The target was a DUF1488 family protein from Pigmentiphaga litoralis: MTFDVTARPDAEGVSFRMHFPDGPGDARVTALVLKEYFGASGSPDTLLEAYRANFRAIHAVAQQKALRGGQAGVTVETGDLKEWEIKGAAGVD

The starting binder was an antibody Fv (heavy chain H: and light chain L:, each numbered sequentially; target residues carry no prefix): VH: EVQLQQSGPELVKPGASVKISCKASGYTFTNNVINWVKQSHGKSLEWIGDISLDLGSASYNQKFKARATLTVDKSSSTAYMELRSLTSEDSAVYYCVKRDGVLKDFEMKDVWGTGTTVTVSS VL: DIVMTQSPASLAVSLGQRATISCRASKSVKNSNEYSVHWYQQKPGQPPKLLIYLESKRRSGVPVRFSGSGSGTDFTLNIHPVEEEDVATYYCQHSSSNEDTFGSGTKLEIK

Backbone model:
């Protein structure tokens, strides 16, 4: 399983690159998403570990958010995870 | 299933230090973060800090940062909290807590340790 | 720093009535999508137990008479109808990227 070596943590989250339908682009996931959904703490090392263990789900949410907004620079936030759950991230929708 | 077993009660004098342990059993995942929480009698809960069992990286509530040290022994899956320069205001029950994120089991779960009572008496 | 102001400190409610417990976070206007509030129940001699997470989601096994809601900086736990086993202290907790903050607690008693 390949993890994203471009990912960079800071106190506010993890920045990474991913593939969008129109090509590669920048994205972020917040520390609060990593903490509440993926079991991280505020420590950058734990944020990065949580991102690397869960990047497929994070990328799926980022891709959905980018499609709605139509632009790069997406930040995945807790509201996006709540919306993803409703639309079937954990089930069929 | 994760269980968190804490060390027994401590009776200490003002100015001393205490080090309490929290042994995790049933550990099977990465991202095992242990939180430490203080509960004074008749008072609310206070977060002290957290530490990764896997990485040893710790973060602290600023209120406790000067006096608290969180460490781990990864080989025994044990987290430790040391609190220095104790006063009577440090008399409390101290909990270690593991809280799993939502997507692990499709709901947020918490596991609280057995609690360690610290009594600071003159 | 976020301060969670929980009210009331104690509450006496008749069986079958509604208990309403409030928490207000000191304002941070940075991101409306970046707050998380949880509610805990604690009975004497036990550690706290998570009831409601992420403002309104009920843990498995928590009765539907417990509900959480909130908007902006104001969050509410409702218990309706109140039953005898609900006698406990309730805490809200706000989580942010680098800290957790608990409310001061609300002791619920049967009138």
């Amino acid at each position: 399983m390949t993890f994203d070596v471009t990912a960079r943590p800071d106190a506010e989250g993890v920045s990474f690159r991913m593939h969008f339908p129109d090509g590669p682009g920048d994205a972020r996931v917040t520390a609060l998403v990593l903490k509440e959904y993926f079991g991280a703490s505020g420590s950058p090392d734990t944020l990065l570990e949580a991102y690397r263990a869960n990047f497929r789900a994070i990328h799926a949410v980022a891709q959905q958010k980018a499609l709605r907004g139509g632009q790069a620079g997406v930040t995945v936030e807790t509201g996006d995870l709540k919306e993803w759950e409703i639309k079937g991230a954990a089930g069929v929708d | 299933e994760v269980q968190l077993q804490q060390s027994g009660p401590e009776l200490v004098k003002p100015g001393a230090s205490v080090k309490i342990s929290c042994k995790a059993s049933g550990y099977t995942f990465t991202n095992n973060v242990i939180n430490w929480v203080k509960q004074s009698h008749g008072k609310s809960l206070e977060w002290i800090g957290d530490i990764s069992l896997d990485l040893g990286s710790a973060s602290y509530n600023q209120k406790f940062k000067a006096r608290a040290t969180l460490t781990v022994d990864k080989s025994s899956s044990t987290a430790y909290m040391e609190l220095r320069s104790l006063t009577s205001e440090d008399s409390a029950v101290y909990y270690c807590v593991k809280r799993d994120g939502v997507l692990k089991d499709f709901e947020m779960k918490d596991v609280w340790g057995t609690g360690t009572t610290v009594t600071v008496s003159s | 720093d976020i301060v969670m102001t929980q009210s009331p400190a104690s509450l006496a409610v008749s069986l079958g009535q509604r208990a309403t417990i409030s928490c207000r976070a000191s304002k941070s206007v940075k991101n409306s999508n970046e707050y998380s509030v949880h509610w805990y129940q604690q009975k004497p001699g036990q550690p706290p137990k998570l009831l409601i997470y992420l403002e309104s989601k009920r843990r498995s096994g928590v009765p539907v008479r417990f509900s959480g809601s909130g908007s902006g900086t104001d969050f509410t736990l409702n218990i309706h109808p109140v039953e005898e086993e609900d006698v406990a202290t309730y805490y809200c907790q706000h989580s942010s990227s680098n800290e957790d903050t608990f409310g001061s607690g609300t002791k619920l008693e049967i009138k």

All structures and effects on binding described here were inferred by computation, and none was observed experimentally.

The first variant carried threonine in place of H:Ser52, tyrosine in place of H:Arg99, alanine in place of H:Val102 and methionine in place of H:Phe106. It ranked far worse than the starting design, which served as the reference. H:Val102 had rested against Tyr37 and made main-chain hydrogen bonds with Glu36 and Tyr37, while H:Phe106 had touched Ala90; the other two residues only grazed the target. The variant could not be placed reliably, so its contacts were unknown. Reduced packing on Tyr37 was one possible cause.

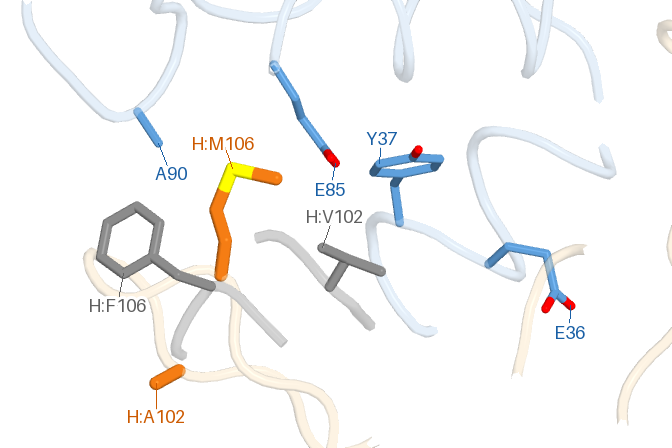
Alanine in place of H:Val102 and methionine in place of H:Phe106, overlaid on the reference pose near Glu36, Tyr37 and Ala90, with old side chains gray, new ones orange and target residues blue. Dashes in these pictures mark polar contacts in a single prediction; the text counts only contacts that most of the models share.

With tyrosine in place of H:Leu55, isoleucine in place of H:Phe106, valine in place of L:Ser36 and proline in place of L:Asp100, predicted affinity was much lower. No dependable binding geometry emerged. In the reference, H:Leu55 lay against Asp45, Thr46 and Glu49, L:Ser36 hydrogen-bonded to Glu36, and L:Asp100 formed a salt bridge with Lys35. Valine and proline side chains cannot supply those polar interactions, although no single mutation could be blamed.

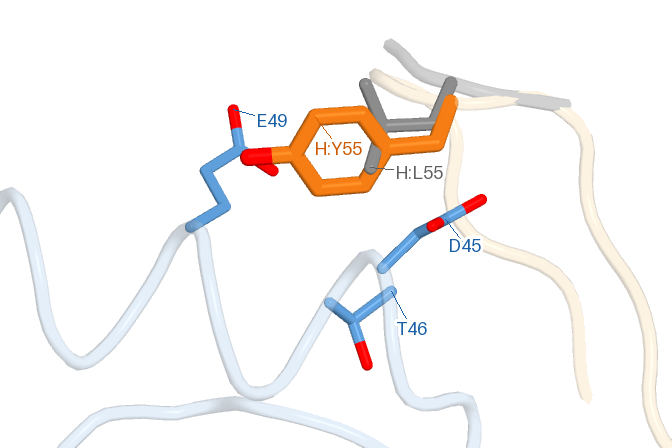
Tyrosine in place of H:Leu55, overlaid on the reference pose beside Asp45, Thr46 and Glu49.

Phenylalanine in place of H:Leu103 was predicted to boost binding, and this variant became the reference. The CDR-H3 leucine had made a main-chain hydrogen bond with Tyr37 and packed against Phe38. Phenylalanine kept both and also reached Ala57 and Trp84, suggesting that its larger ring filled this hydrophobic patch more completely. Elsewhere, L:Ser32 gained a hydrogen bond to Glu77, and H:Phe106 lost contact with Ala90.

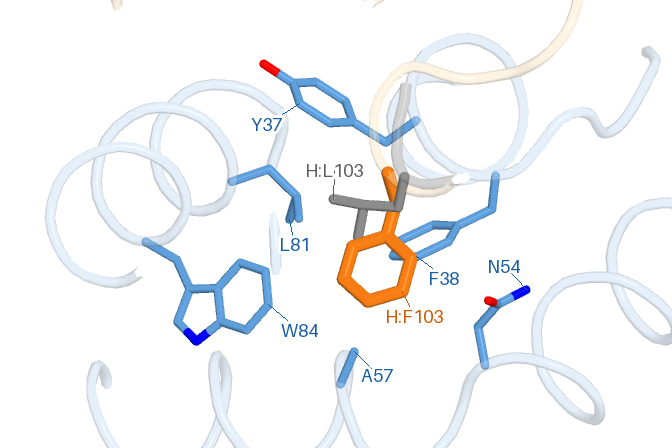
Phenylalanine in place of H:Leu103, with Tyr37, Phe38, Ala57, Leu81 and Trp84.

A variant combining proline in place of H:Ser52, aspartate in place of H:Ser57, phenylalanine in place of H:Met108 and leucine in place of L:Asp100 was predicted to bind much more weakly. Its position on the target was uncertain, leaving only the old contacts as a guide. H:Ser57 had hydrogen-bonded to Asp45, which an aspartate would probably repel. Leucine could not maintain the salt bridge to Lys35, and phenylalanine put a rigid ring where methionine had lain against Glu36.

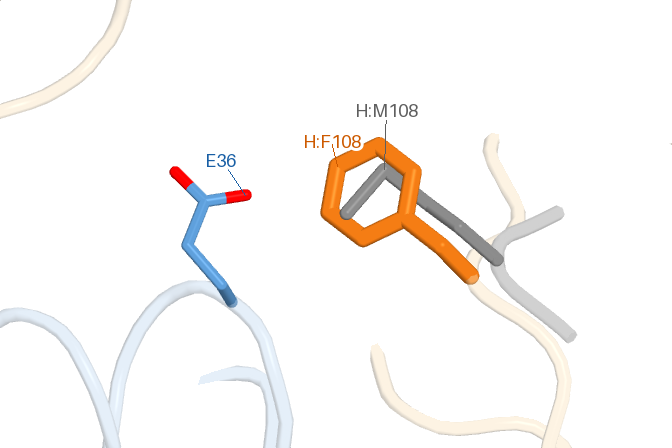
Phenylalanine in place of H:Met108, overlaid on the reference pose next to Glu36.

Tyrosine in place of L:Ser96 ranked far worse. The backbone of this CDR-L3 serine had hydrogen-bonded to Lys35, whereas tyrosine leaned on Leu32 and the backbone of L:Ser95 engaged Lys35 instead. In CDR-L1, L:Ser32 lost its bond to Glu77 and L:Asn31 gained one to the Thr78 backbone. The bulky ring may have disturbed the fit of both loops, but these exchanges did not clearly explain so large a drop.

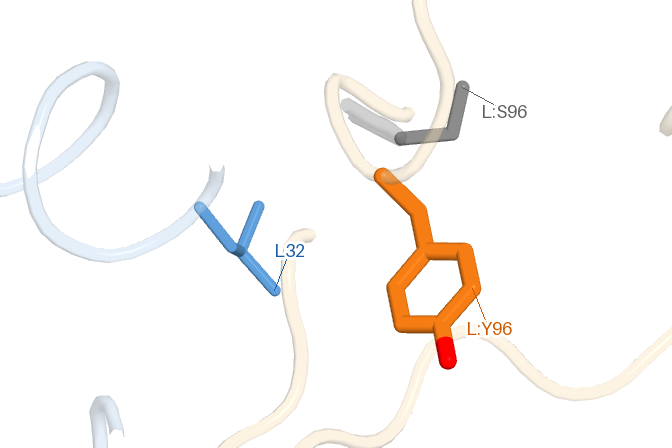
Tyrosine in place of L:Ser96, with Leu32.

Lysine in place of H:Leu55 was predicted to diminish binding. The CDR-H2 leucine had packed against Asp45 and Glu49; lysine retained only the Glu49 contact and formed no salt bridge with either acid. The bond from L:Ser32 to Glu77 also disappeared. Despite the acidic surroundings, close packing seemed to matter more here than a complementary charge.

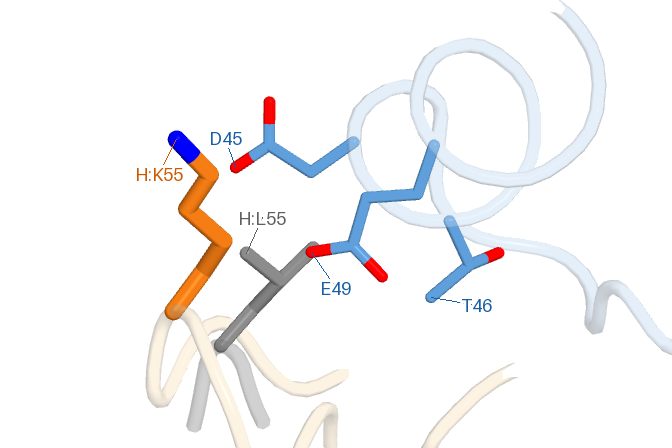
Lysine in place of H:Leu55, with Asp45, Thr46 and Glu49.

With valine in place of L:Ser36 as the only mutation, predicted affinity was lower. Both side chains sat against Leu32 and Glu36, and nearby L:Asn31 gained contacts with Thr78 and Gly79, so the contacts did not account for the result. A branched, nonpolar group may have been less suitable than a small hydroxyl beside the Glu36 carboxylate.

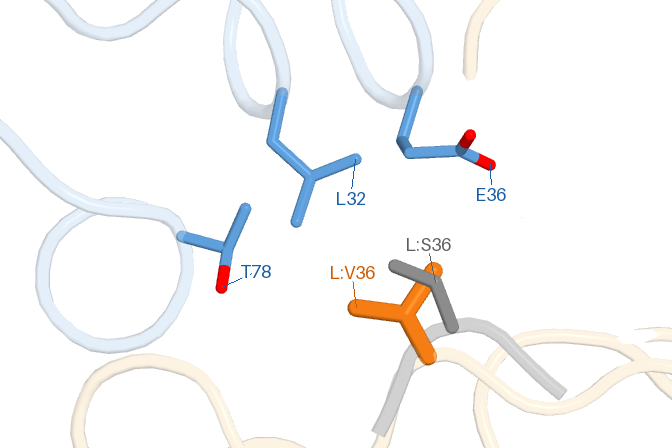
Valine in place of L:Ser36, with Leu32, Glu36 and Thr78.

Asparagine in place of H:Asp50, arginine in place of H:Ser52, tryptophan in place of H:Met108 and threonine in place of L:Ser95 together ranked far worse. The first two positions had been marginal to the interface, but H:Met108 had packed against Glu36 and L:Ser95 had hydrogen-bonded to it. Enlarging both could have crowded that glutamate, though the modelled complex was too uncertain to show this.

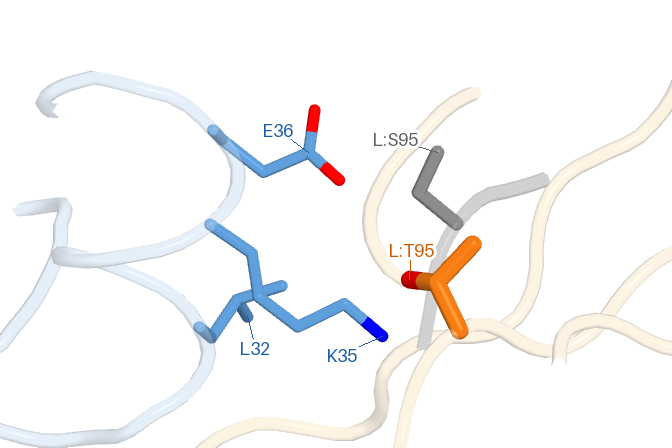
Threonine in place of L:Ser95, with Leu32, Lys35 and Glu36.

The next variant had threonine in place of H:Ser52, isoleucine in place of H:Val102, glutamate in place of L:Ser32 and asparagine in place of L:Ser36. It was predicted to bind far more weakly, and in a different orientation. H:Ile102 lacked the valine's main-chain bonds to Glu36 and Tyr37 and merely brushed Glu49. L:Glu32 formed a salt bridge with Arg8, replacing the serine's contacts with Glu77 and Gly79, while H:Thr52 met Arg56 and L:Asn36 met Val5. Repulsion between L:Glu32 and Glu77 may have helped to disfavor the original arrangement.

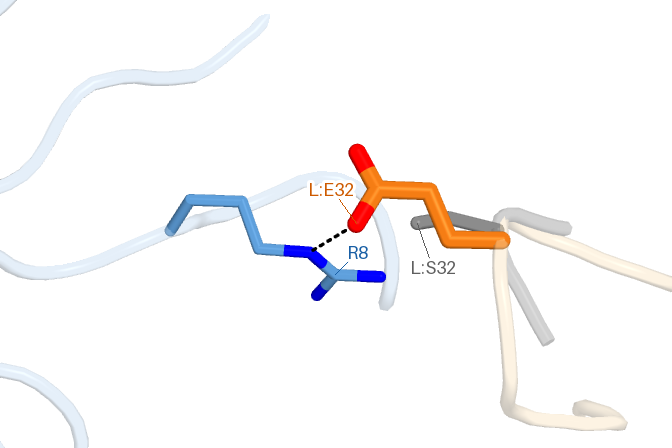
Glutamate in place of L:Ser32 near Arg8, with the reference binder overlaid on the variant's pose.

Glycine in place of H:Val33, tyrosine in place of H:Leu55, glycine in place of H:Arg99 and leucine in place of H:Phe106 were jointly predicted to diminish binding sharply. No trustworthy pose was obtained. H:Val33 had rested on Ser41 and H:Leu55 on Asp45 and Glu49, whereas the other two had little or no contact. The glycines might have removed packing and loosened the heavy-chain loops, but their effect was not isolated.

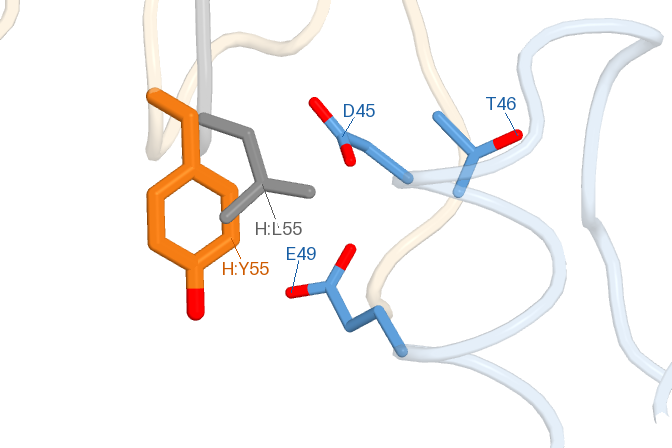
Tyrosine in place of H:Leu55, superimposed on the reference pose with Asp45, Thr46 and Glu49.

A variant with arginine in place of H:Met108, aspartate in place of L:Glu34, valine in place of L:Tyr35 and arginine in place of L:Lys57 was predicted to bind more tightly. It became the reference, with H:Phe103 retained. H:Arg108 formed a salt bridge with Glu36, where methionine had only packed, and L:Arg57 formed one with Glu85, which lysine had scarcely reached. L:Glu34 had contacted Tyr37, Thr78 and Lys82; the shorter aspartate hydrogen-bonded to Thr30 and the Thr78 backbone and nestled against Leu32 and Glu77. L:Tyr35 had made no consistent contact, whereas the valine backbone bonded to Thr78 and Lys82. Better charge pairing and a closer CDR-L1 fit were both plausible contributors, but their shares could not be separated.

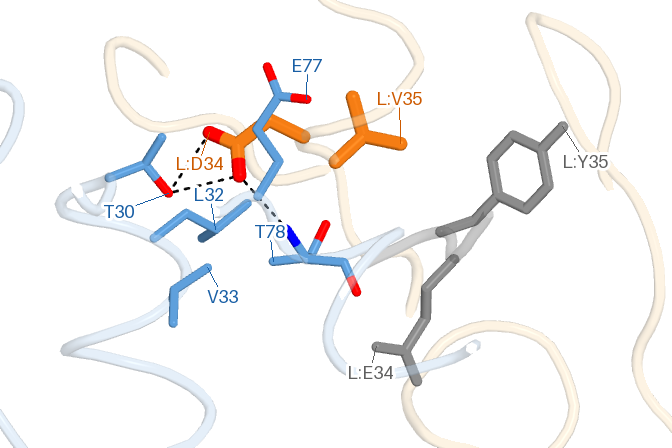
Aspartate in place of L:Glu34 and valine in place of L:Tyr35 near Thr30, Leu32, Glu77 and Thr78, with the preceding binder overlaid on the variant's pose.

Glycine in place of L:Asp34 gave a much lower predicted affinity than the new reference. The hydrogen bonds to Thr30 and Thr78 vanished, leaving only a glancing contact with Leu32. Neighboring L:Asn31 and L:Val35 lost their bonds to Glu77 and Thr78, respectively, and H:Arg99 lost a salt bridge with Glu36. The aspartate therefore appeared both to grip the target and to hold the surrounding loop in position.

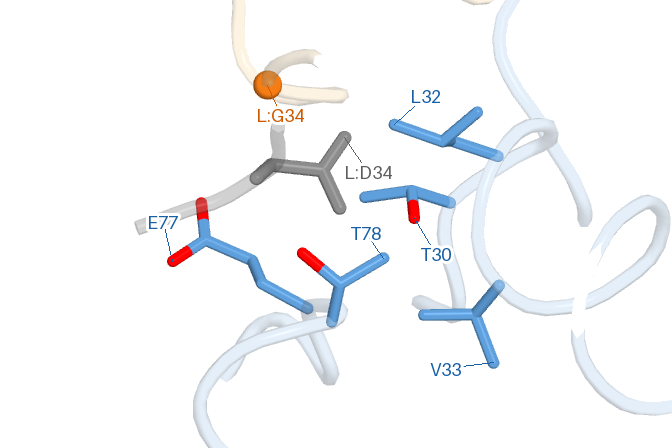
Glycine in place of L:Asp34, with Thr30, Leu32, Glu77 and Thr78.

Asparagine in place of H:Asp54 left predicted affinity essentially unchanged and was not carried forward. Neither residue made a persistent contact. The aspartate had been near the like charge of Glu49 in the starting design but no longer was in the reference, so there was presumably little repulsion to relieve.

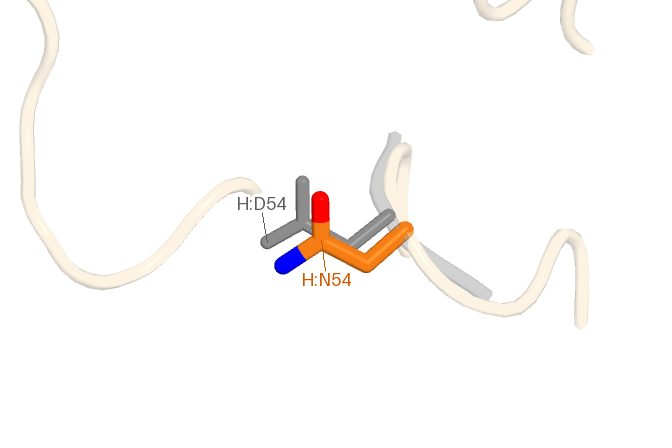
Asparagine in place of H:Asp54, with no target residue near enough to be drawn.

Leucine in place of H:Val33, threonine in place of H:Asp50, lysine in place of H:Ser57 and tyrosine in place of H:Asp100 ranked far worse as a set. The binder shifted, and H:Leu33 contacted Gly39, Ala40, Thr46 and Glu49 instead of Ser41. H:Thr50 still touched Ser41 but lacked the aspartate's bond to the Gly42 backbone. H:Lys57 turned a hydrogen bond with Asp45 into a salt bridge, and H:Tyr100 remained peripheral. The new contacts apparently did not compensate for the displacement, which also took H:Leu55 off Asp45 and Thr46.

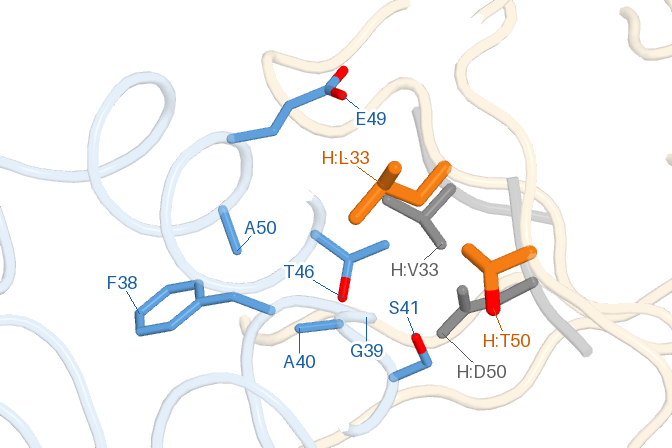
Leucine in place of H:Val33 and threonine in place of H:Asp50 near Gly39, Ala40, Ser41, Thr46 and Glu49, with the reference binder overlaid on the variant's pose.

Alanine in place of L:Ser97 ranked about level with the reference, which was kept. The serine's hydrogen bond to the Leu32 backbone was lost, as was the salt bridge between H:Arg99 and Glu36, and alanine made no lasting contact. Both interactions thus seemed dispensable in this setting.

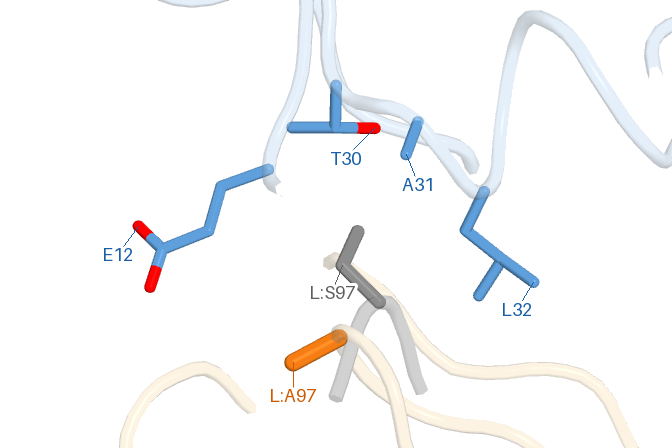
Alanine in place of L:Ser97, with Glu12, Thr30, Ala31 and Leu32.

The best design overall carried H:Phe103, H:Arg108, L:Asp34, L:Val35 and L:Arg57, and ranked far better than the start, with a confidently predicted interface: VH: EVQLQQSGPELVKPGASVKISCKASGYTFTNNVINWVKQSHGKSLEWIGDISLDLGSASYNQKFKARATLTVDKSSSTAYMELRSLTSEDSAVYYCVKRDGVFKDFERKDVWGTGTTVTVSS VL: DIVMTQSPASLAVSLGQRATISCRASKSVKNSNDVSVHWYQQKPGQPPKLLIYLESRRRSGVPVRFSGSGSGTDFTLNIHPVEEEDVATYYCQHSSSNEDTFGSGTKLEIK

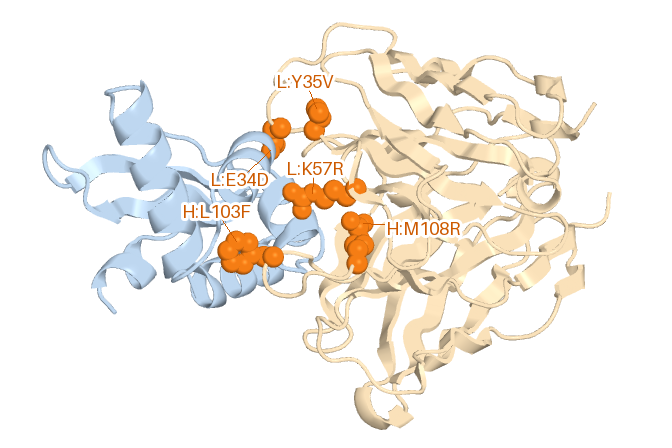
The whole final complex, with the target pale blue, the binder pale orange and the side chains that differ from the start as orange spheres.

Against this target, the predictions favored a CDR-H3 that paired its backbone with Glu36 and Tyr37 through H:Val102 and H:Phe103, and set the latter's aromatic ring among Phe38, Ala57, Leu81 and Trp84. They also favored a short hydrogen-bonding side chain, L:Asp34, beside Thr30 and Thr78. Single mutations supported both the ring and the aspartate. Positive charges facing Glu36 and Glu85, supplied by H:Arg108 and L:Arg57, were favored only as part of a group that included L:Val35. Leucine was preferred to lysine at H:Leu55, and small polar residues were preferred at L:Ser36 and L:Ser96. The predictions argued against stripping the side chain from L:Asp34, adding bulk at those two serines, and accepting new contacts at the cost of moving the binder from its established position.